Scientist: The target is a bacterial toxin 50 domain-containing protein from Helicobacter. The site is a surface of strands with neighboring loops and helical residues.

Target sequence: MENKYGLKTSNQLNKAGYKGIGSNSNVYWARDSKQIKEIWDDITEGAEILEDRINPKTGERIAMRKLSDGTILRLRKTSRTGGSAIDIGRKKPNNVIHNKAKEDGDW

Starting minibinder, 94 residues: QLFYYLYSYLFTWNLPKFNKKDEKELKKIFAEYGLKAEIRKKKGNPDTIIVNVFKKDGSPIKLDDFEQWMAFIIMSDFAMEYEEKLEKELKKNQ

A model of the two together, with the target as the first chain:
């Protein structure tokens, strides 16, 4: 997943001079919201479709998918810091893919 | 019962220099969603925090419960904002 899209972790950003950020970051960075949707479509191909959830604070509809290994994927159009994201939920580790352009989703 | 406690312990995040002011703000955010967070630094790694999330009344949350996925979103957003703050501080010093 990460290698196919050239995504960078906080560790890779540390090597580029952002020393002081934790080495075991749970955040990966896609380029923009278009890439978020491209990653989503790719990684959820053939996945079990779960019932959408509604964020009670924002009213946002959150698409959900379940992979065969039990991983729960969530596609968000917005985030607190701005922009779309993919949440990757499993026992360990949890991850999120956010976009550097901080573009909300238009899907 | 034991599985419920296990799932409550899944929120480990690297947040260097995480202090009491940060802890207070994070707990406030959780409270806005009707959730209670207990926060501690990981033994042997002070840059890592462990966040245990409970319902407002102190009872545990369940795997696949509404509160568990909301707790993840809260932490994900907080971590992204925190990392951007740290990146700004590093750039200012370059």
């Amino acid at each position: 997943m990460e290698n196919k899209y050239g995504l960078k972790t906080s560790n890779q950003l540390n090597k580029a001079g952002y020393k002081g950020i934790g080495s075991n970051s749970n955040v990966y960075w896609a380029r923009d919201s278009k890439q978020i949707k491209e990653i989503w479509d790719d990684i959820t191909e053939g996945a079990e479709i779960l019932e959408d959830r509604i964020n009670p604070k924002t009213g946002e509809r959150i698409a959900m998918r379940k992979l065969s290994d039990g991983t729960i994927l969530r596609l968000r159009k917005t985030s607190r810091t701005g922009g779309s994201a993919i949440d990757i939920g499993r026992k360990k580790p949890n991850n999120v893919i956010h976009n550097k352009a901080k573009e909300d989703g238009d899907w | 019962q034991l599985f419920y406690y296990l799932y409550s312990y899944l929120f480990t995040w690297n947040l260097p220099k995480f202090n009491k002011k940060d802890e207070k703000e994070l707990k406030k955010i959780f409270a806005e969603y009707g959730l209670k967070a207990e926060i501690r630094k990981k033994k042997g790694n002070p840059d890592t925090i462990i966040v245990n999330v409970f319902k407002k009344d102190g009872s545990p949350i369940k795997l696949d419960d509404f509160e568990q996925w909301m707790a993840f979103i809260i932490m994900s957003d907080f971590a992204m904002e925190y990392e951007e703050k740290l990146e700004k501080e590093l750039k200012k010093n370059q």

Colleague: Every structure and outcome here is computed, and none comes from a binding measurement. The starting design has no reliable predicted pose on the target.

Scientist: The first candidate is E87I, in binder helix 3, with no established contacts to lose. Does it bind more tightly than the start?

Colleague: No, predicted binding is essentially unchanged, so the start remains the running best. The isoleucine rests against target N14 and I21, apparently to little benefit.

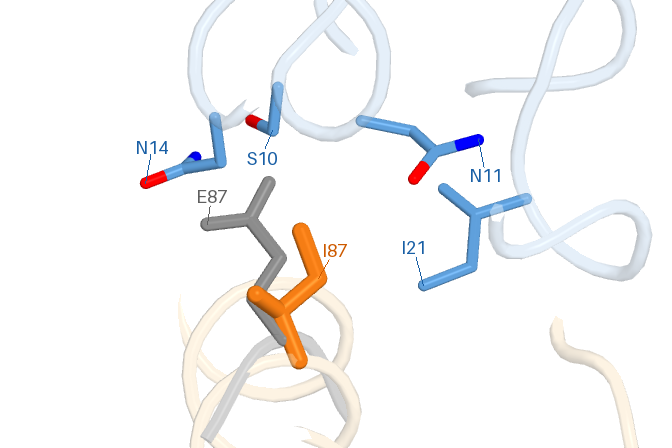
E87I near target S10, N11, N14 and I21, with the old binder overlaid on the new pose (old side chain gray, new orange, target blue). Dashes in these pictures mark polar contacts in a single prediction; some don't hold up in repeat predictions, and the text doesn't count them.

Scientist: Is F72Q, also in helix 3 and without established contacts, a downgrade?

Colleague: No, a predicted upgrade, and it becomes the running best. The glutamine hydrogen-bonds to target R74 and N94. Its amide probably suits this polar patch better than a phenyl ring.

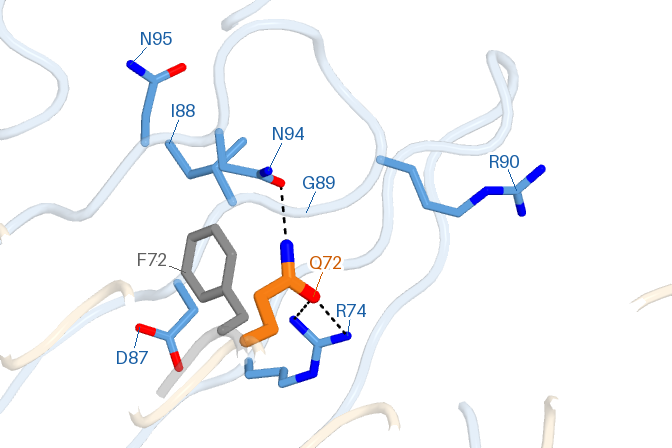
F72Q among target R74, D87, R90 and N94.

Scientist: Next come Y33K in helix 2, with S76H and M80T in helix 3. The tyrosine touches target K57, the serine target D87 and V96, and the methionine target W29, T81 and H98. Do they mature affinity?

Colleague: No, they sharply erode predicted affinity, leaving no dependable pose. Lysine may repel target K57, or histidine may crowd the serine's space, but the effects can't be separated.

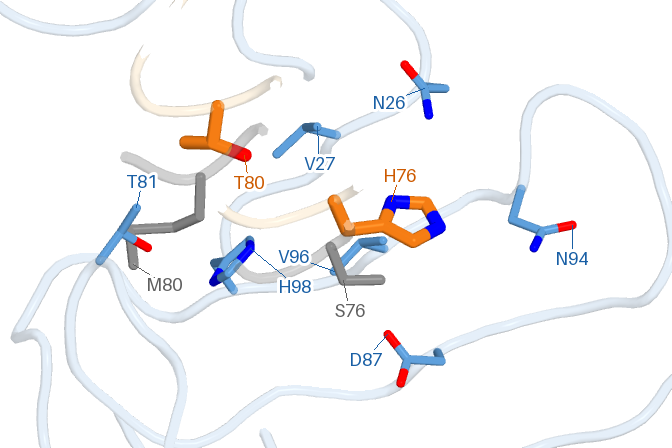
M80T and S76H near target T81, D87, V96 and H98.

Scientist: Binder E32, in helix 2, grazes target K57 and R80. In helix 3, F66 meets target P56 and E81 meets target T81. After E32D, F66W and E81K, does the binder attach better?

Colleague: No, it is predicted to attach far less well, with uncertain placement. One suspect among the three is the new positive charge near target R80.

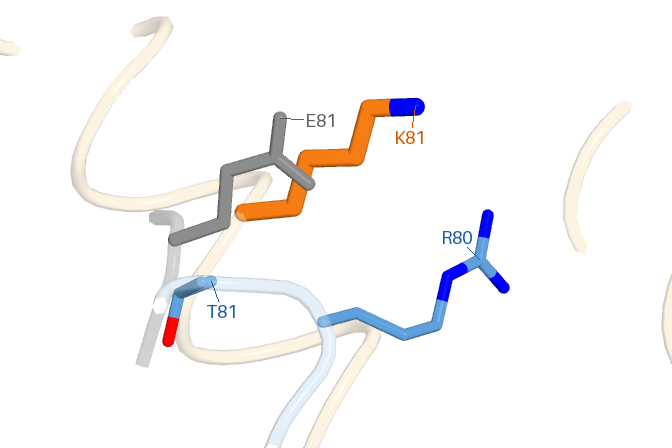
E81K beside target R80 and T81.

Scientist: W13F changes a strand 1 residue lying against target N26 and N94. Is binding tighter?

Colleague: No, predicted binding is much weaker, and the pose is unresolved. An aromatic ring alone seems insufficient; tryptophan's broader surface may matter.

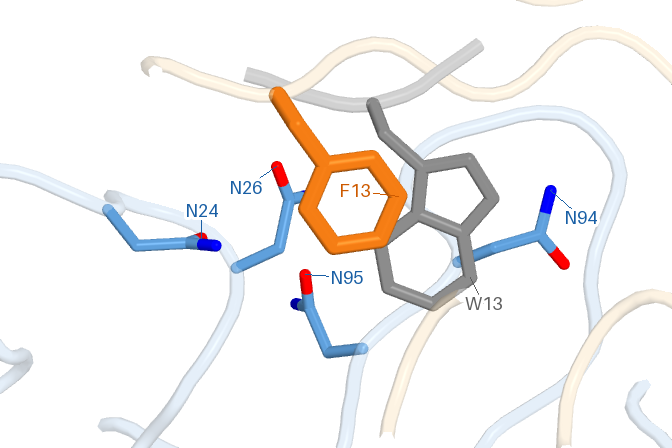
W13F near target N24, N26, N94 and N95.

Scientist: Consider Y33N, E81I and E84K. The first two positions contact target K57 and T81, while E84, in helix 3, touches target W29 and forms a salt bridge with target K102. A downgrade?

Colleague: Yes, a large predicted downgrade, without a settled pose. Lysine could repel target K102, though losing the tyrosine's packing might also contribute.

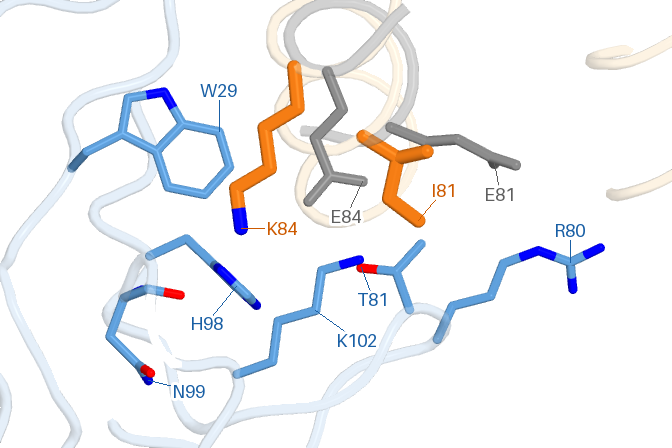
E84K and E81I, overlaid on the earlier pose, near target W29, T81 and K102.

Scientist: Binder A79, in helix 3, only brushes target V27. Would A79M mature affinity?

Colleague: No, modelled affinity erodes and the placement becomes doubtful. There may be too little room for a long side chain.

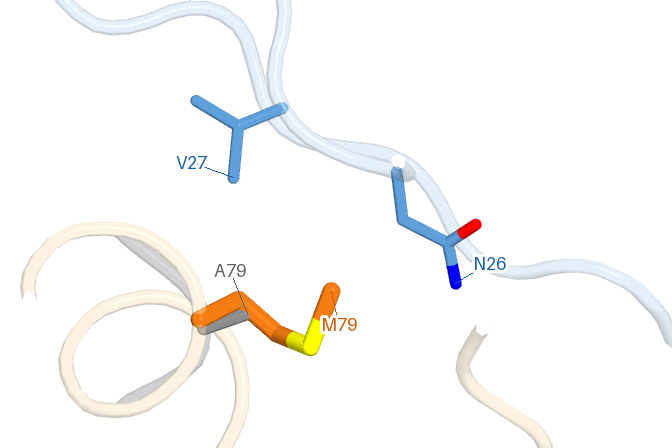
A79M beside target N26 and V27.

Scientist: Now F11Y, D77N and M80A. Strand 1's F11 skims target N94. Helix 3's D77 pairs with target R76, touches target S79 and R80, and hydrogen-bonds to the latter's backbone. M80 meets target W29, T81 and H98. Does this candidate attach better?

Colleague: No, far less well in the prediction, with no clear pose. Neutralizing the aspartate and truncating the methionine are both plausible causes.

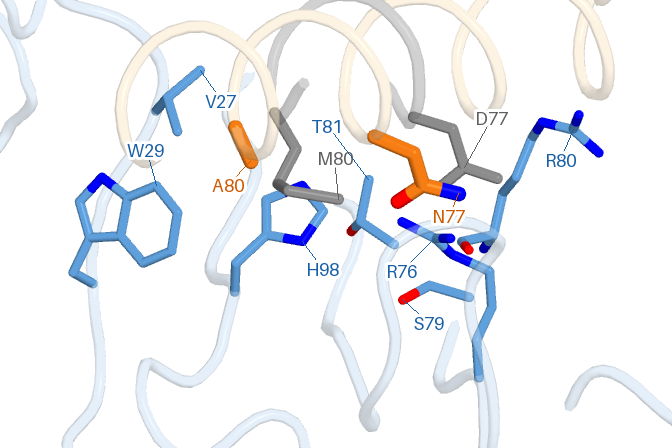
D77N and M80A near target W29, R76, R80 and H98.

Scientist: Does A79S, at that light contact with target V27, bind more tightly than the running best?

Colleague: No, computed binding is much weaker, and no firm pose emerges. A hydroxyl may be unwelcome there, or serine may weaken the helix; so faint a contact doesn't explain the size of the loss.

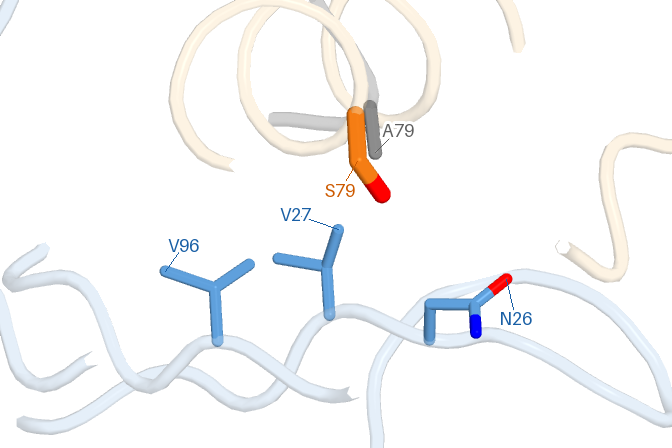
A79S, overlaid on the earlier pose, near target N26, V27 and V96.

Scientist: L86V shortens a helix 3 residue that just reaches target I21. Is that a downgrade?

Colleague: Yes, a predicted downgrade, with the docking uncertain. The contact explains little, but valine's poorer fit in helices could matter.

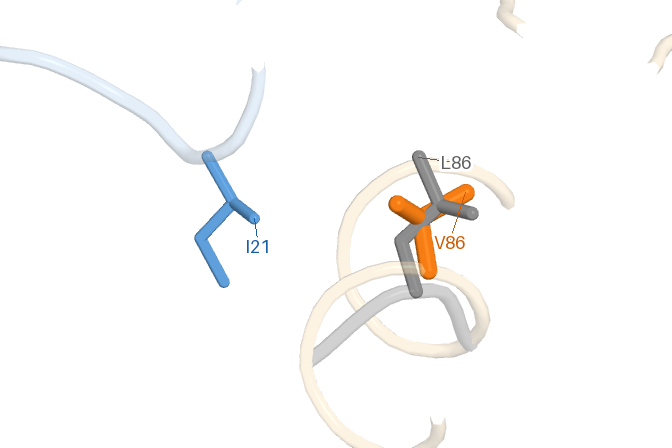
L86V, overlaid on the earlier pose, beside target I21.

Scientist: M80L keeps a hydrophobic side chain facing target W29, T81 and H98. Is it affinity-maturing?

Colleague: No, predicted affinity falls steeply and the pose becomes unreliable. Flexible, unbranched methionine probably fits where branched leucine cannot.

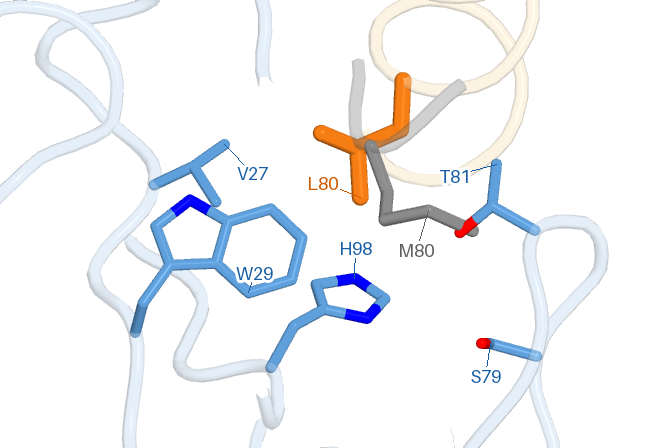
M80L among target V27, W29, T81 and H98.

Scientist: Take S76R, D77Q and E83I, all in helix 3. The serine hydrogen-bonds to target D87, and the aspartate pairs with target R76. The glutamate touches target I21 and V27, hydrogen-bonding to target S25 and the I21 backbone. Is attachment better?

Colleague: No, it is expected to be far poorer, and no convincing pose remains. Each mutation disturbs a polar interaction, so any could be responsible.

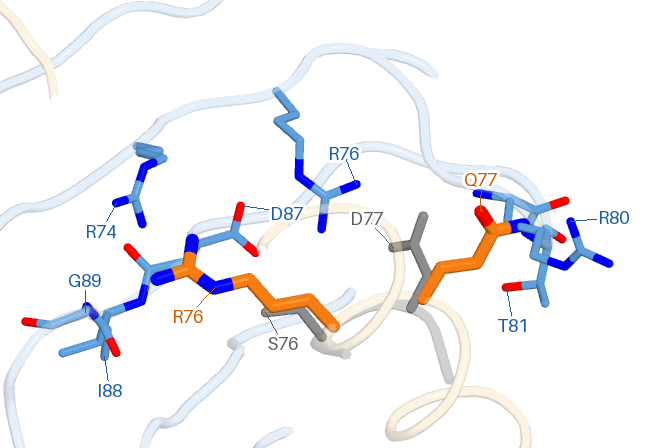
D77Q and S76R, overlaid on the earlier pose, near target R74, R76, R80 and D87.

Scientist: S76P replaces that same serine against target D87 and V96. Does it bind more tightly?

Colleague: No, modelled binding is weaker, with the pose in doubt. Proline lacks the hydroxyl and probably distorts the helix.

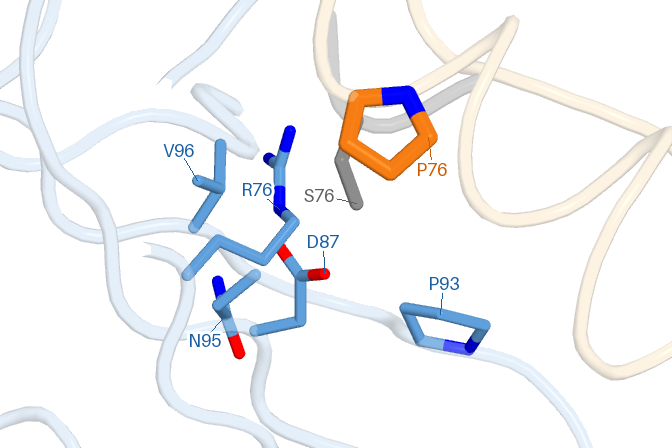
S76P near target R76, D87 and V96.

Scientist: Next are Q68E, W69S and E84L in helix 3. The glutamine has no steady partner, the tryptophan covers target R53, I54, I62 and R74, and the glutamate meets target W29 and K102. Is this a downgrade?

Colleague: No, a large predicted upgrade, and all three join F72Q in the running best. Binder E68 forms a salt bridge with target R90, S69 hydrogen-bonds to target R74, and L84 nestles against target W29 and T81. Elsewhere, binder T12 gains contact with target P93 and backbone hydrogen bonds with target N94, while binder I29 leaves target R80 and binder E83 leaves target I21. Polar partners for the arginines and leucine beside an aromatic ring plausibly help, but no single mutation can take the credit.

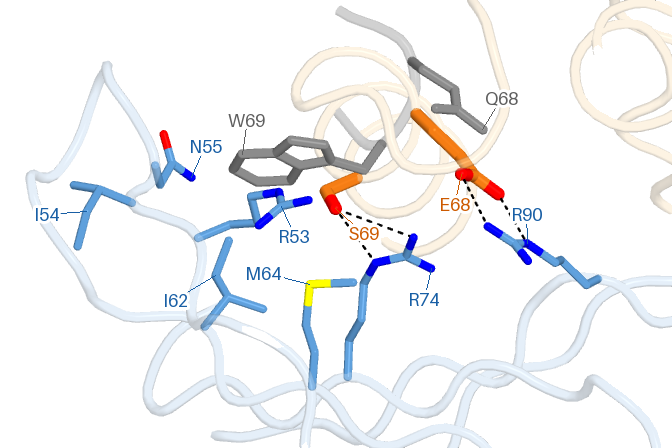
W69S and Q68E near target R53, I62, R74 and R90.

Scientist: In this running best, W13 touches target N26, N94, N95 and V96, M80 touches target V27, V96 and H98, and E83 meets target S10, S25 and V27. Would W13Y, M80H and E83H mature affinity?

Colleague: No, they greatly erode predicted affinity. Binder H80 hydrogen-bonds to target T81 and H98, but Y13 loses target N95 and V96, H83 only grazes target S25 and V27, and binder D77 loses target S79. The new bonds apparently can't repay the lost contacts.

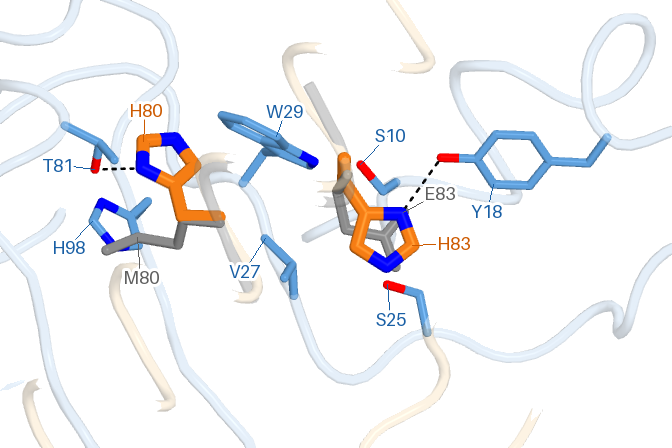
M80H and E83H near target S25, V27, T81 and H98.

Scientist: Binder L63, in a loop, leans on target R90, which also pairs with binder E68. Binder E83 hydrogen-bonds to target S25. After L63H, E68L and E83L, does it attach better?

Colleague: No, predicted attachment is far worse, with no trustworthy pose. Leucines can supply neither the salt bridge nor the hydrogen bond, which may explain it, though the histidine could contribute.

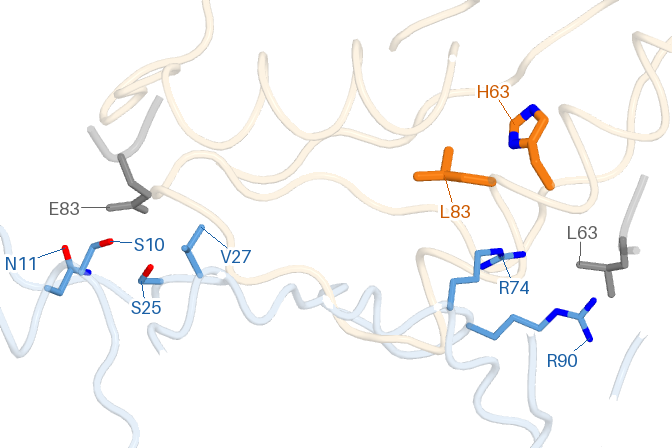
E83L and L63H, overlaid on the earlier pose, near target S10, S25, V27 and R90.

Scientist: Binder S76 still meets target D87 and V96. Does S76R alone tighten binding?

Colleague: No, computed binding is far weaker and the placement unclear. Although arginine could in principle pair with target D87, it is probably too bulky here, and target R76 may repel it.

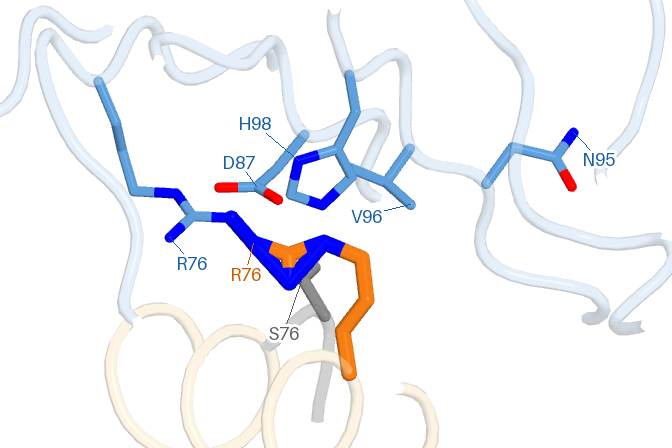
S76R among target R76, D87, V96 and H98.

Scientist: E68R, S69R and E81D change the partners of target R90, R74 and T81, respectively. Should we consider that a downgrade?

Colleague: Yes, a severe one in the prediction, with no secure pose. Arginines facing arginines likely repel, although the shorter aspartate can't be ruled out.

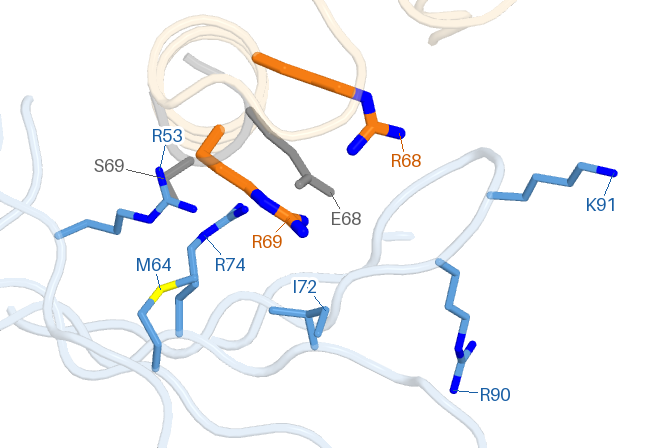
S69R and E68R near target R53, R74, R90 and K91.

Scientist: Binder T12, in strand 1, touches target P93 and bonds through its backbone to target N94. Is T12E affinity-maturing?

Colleague: No, predicted affinity stays flat, so the threonine stays. Glutamate keeps those contacts and also touches target K92. Backbone bonding probably makes the side chain less important.

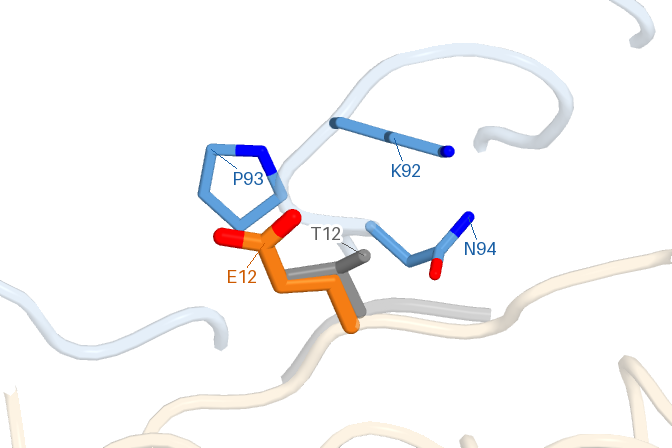
T12E beside target K92, P93 and N94.

Scientist: Which design is best overall?

Colleague: The one carrying Q68E, W69S, F72Q and E84L. It has a confidently modelled interface and is predicted to bind far better than the start.

Final sequence: QLFYYLYSYLFTWNLPKFNKKDEKELKKIFAEYGLKAEIRKKKGNPDTIIVNVFKKDGSPIKLDDFEESMAQIIMSDFAMEYELKLEKELKKNQ

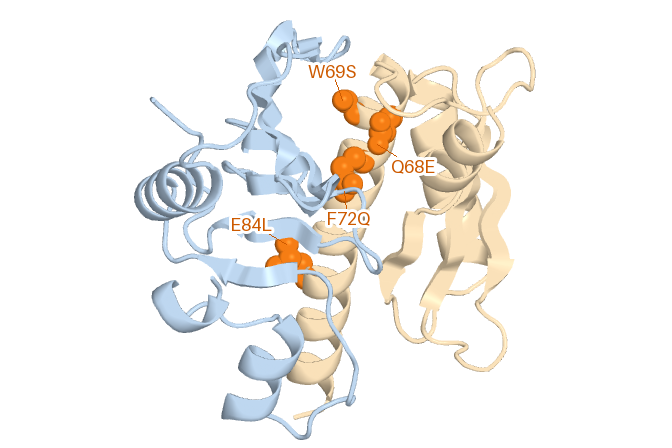
The final complex, with the target pale blue, the binder pale orange and the side chains that differ from the start as orange spheres.

Scientist: So what does this target want from a binder?

Colleague: The predictions favor a helix 3 that offers acidic or compact polar groups to the target's charged residues: E68 for target R90, S69 and Q72 for target R74, S76 for target D87, and D77 for target R76. Farther along, they favor methionine at 80 against target V27, V96 and H98, with a small alanine at 79, glutamate at 83 for target S25, and leucine at 84 against target W29. Strand 1 adds a broad tryptophan at 13 and backbone bonds from position 12, which accepts threonine or glutamate.

Single mutations support the choices at binder positions 13, 72, 76, 79 and 80; the other preferences rest on contacts and combined mutations. The predictions argue against replacing binder W13, A79 or M80, putting arginine or proline at 76, or placing valine at 86. Less directly, they argue against adding positive charge opposite the target's arginines and lysines.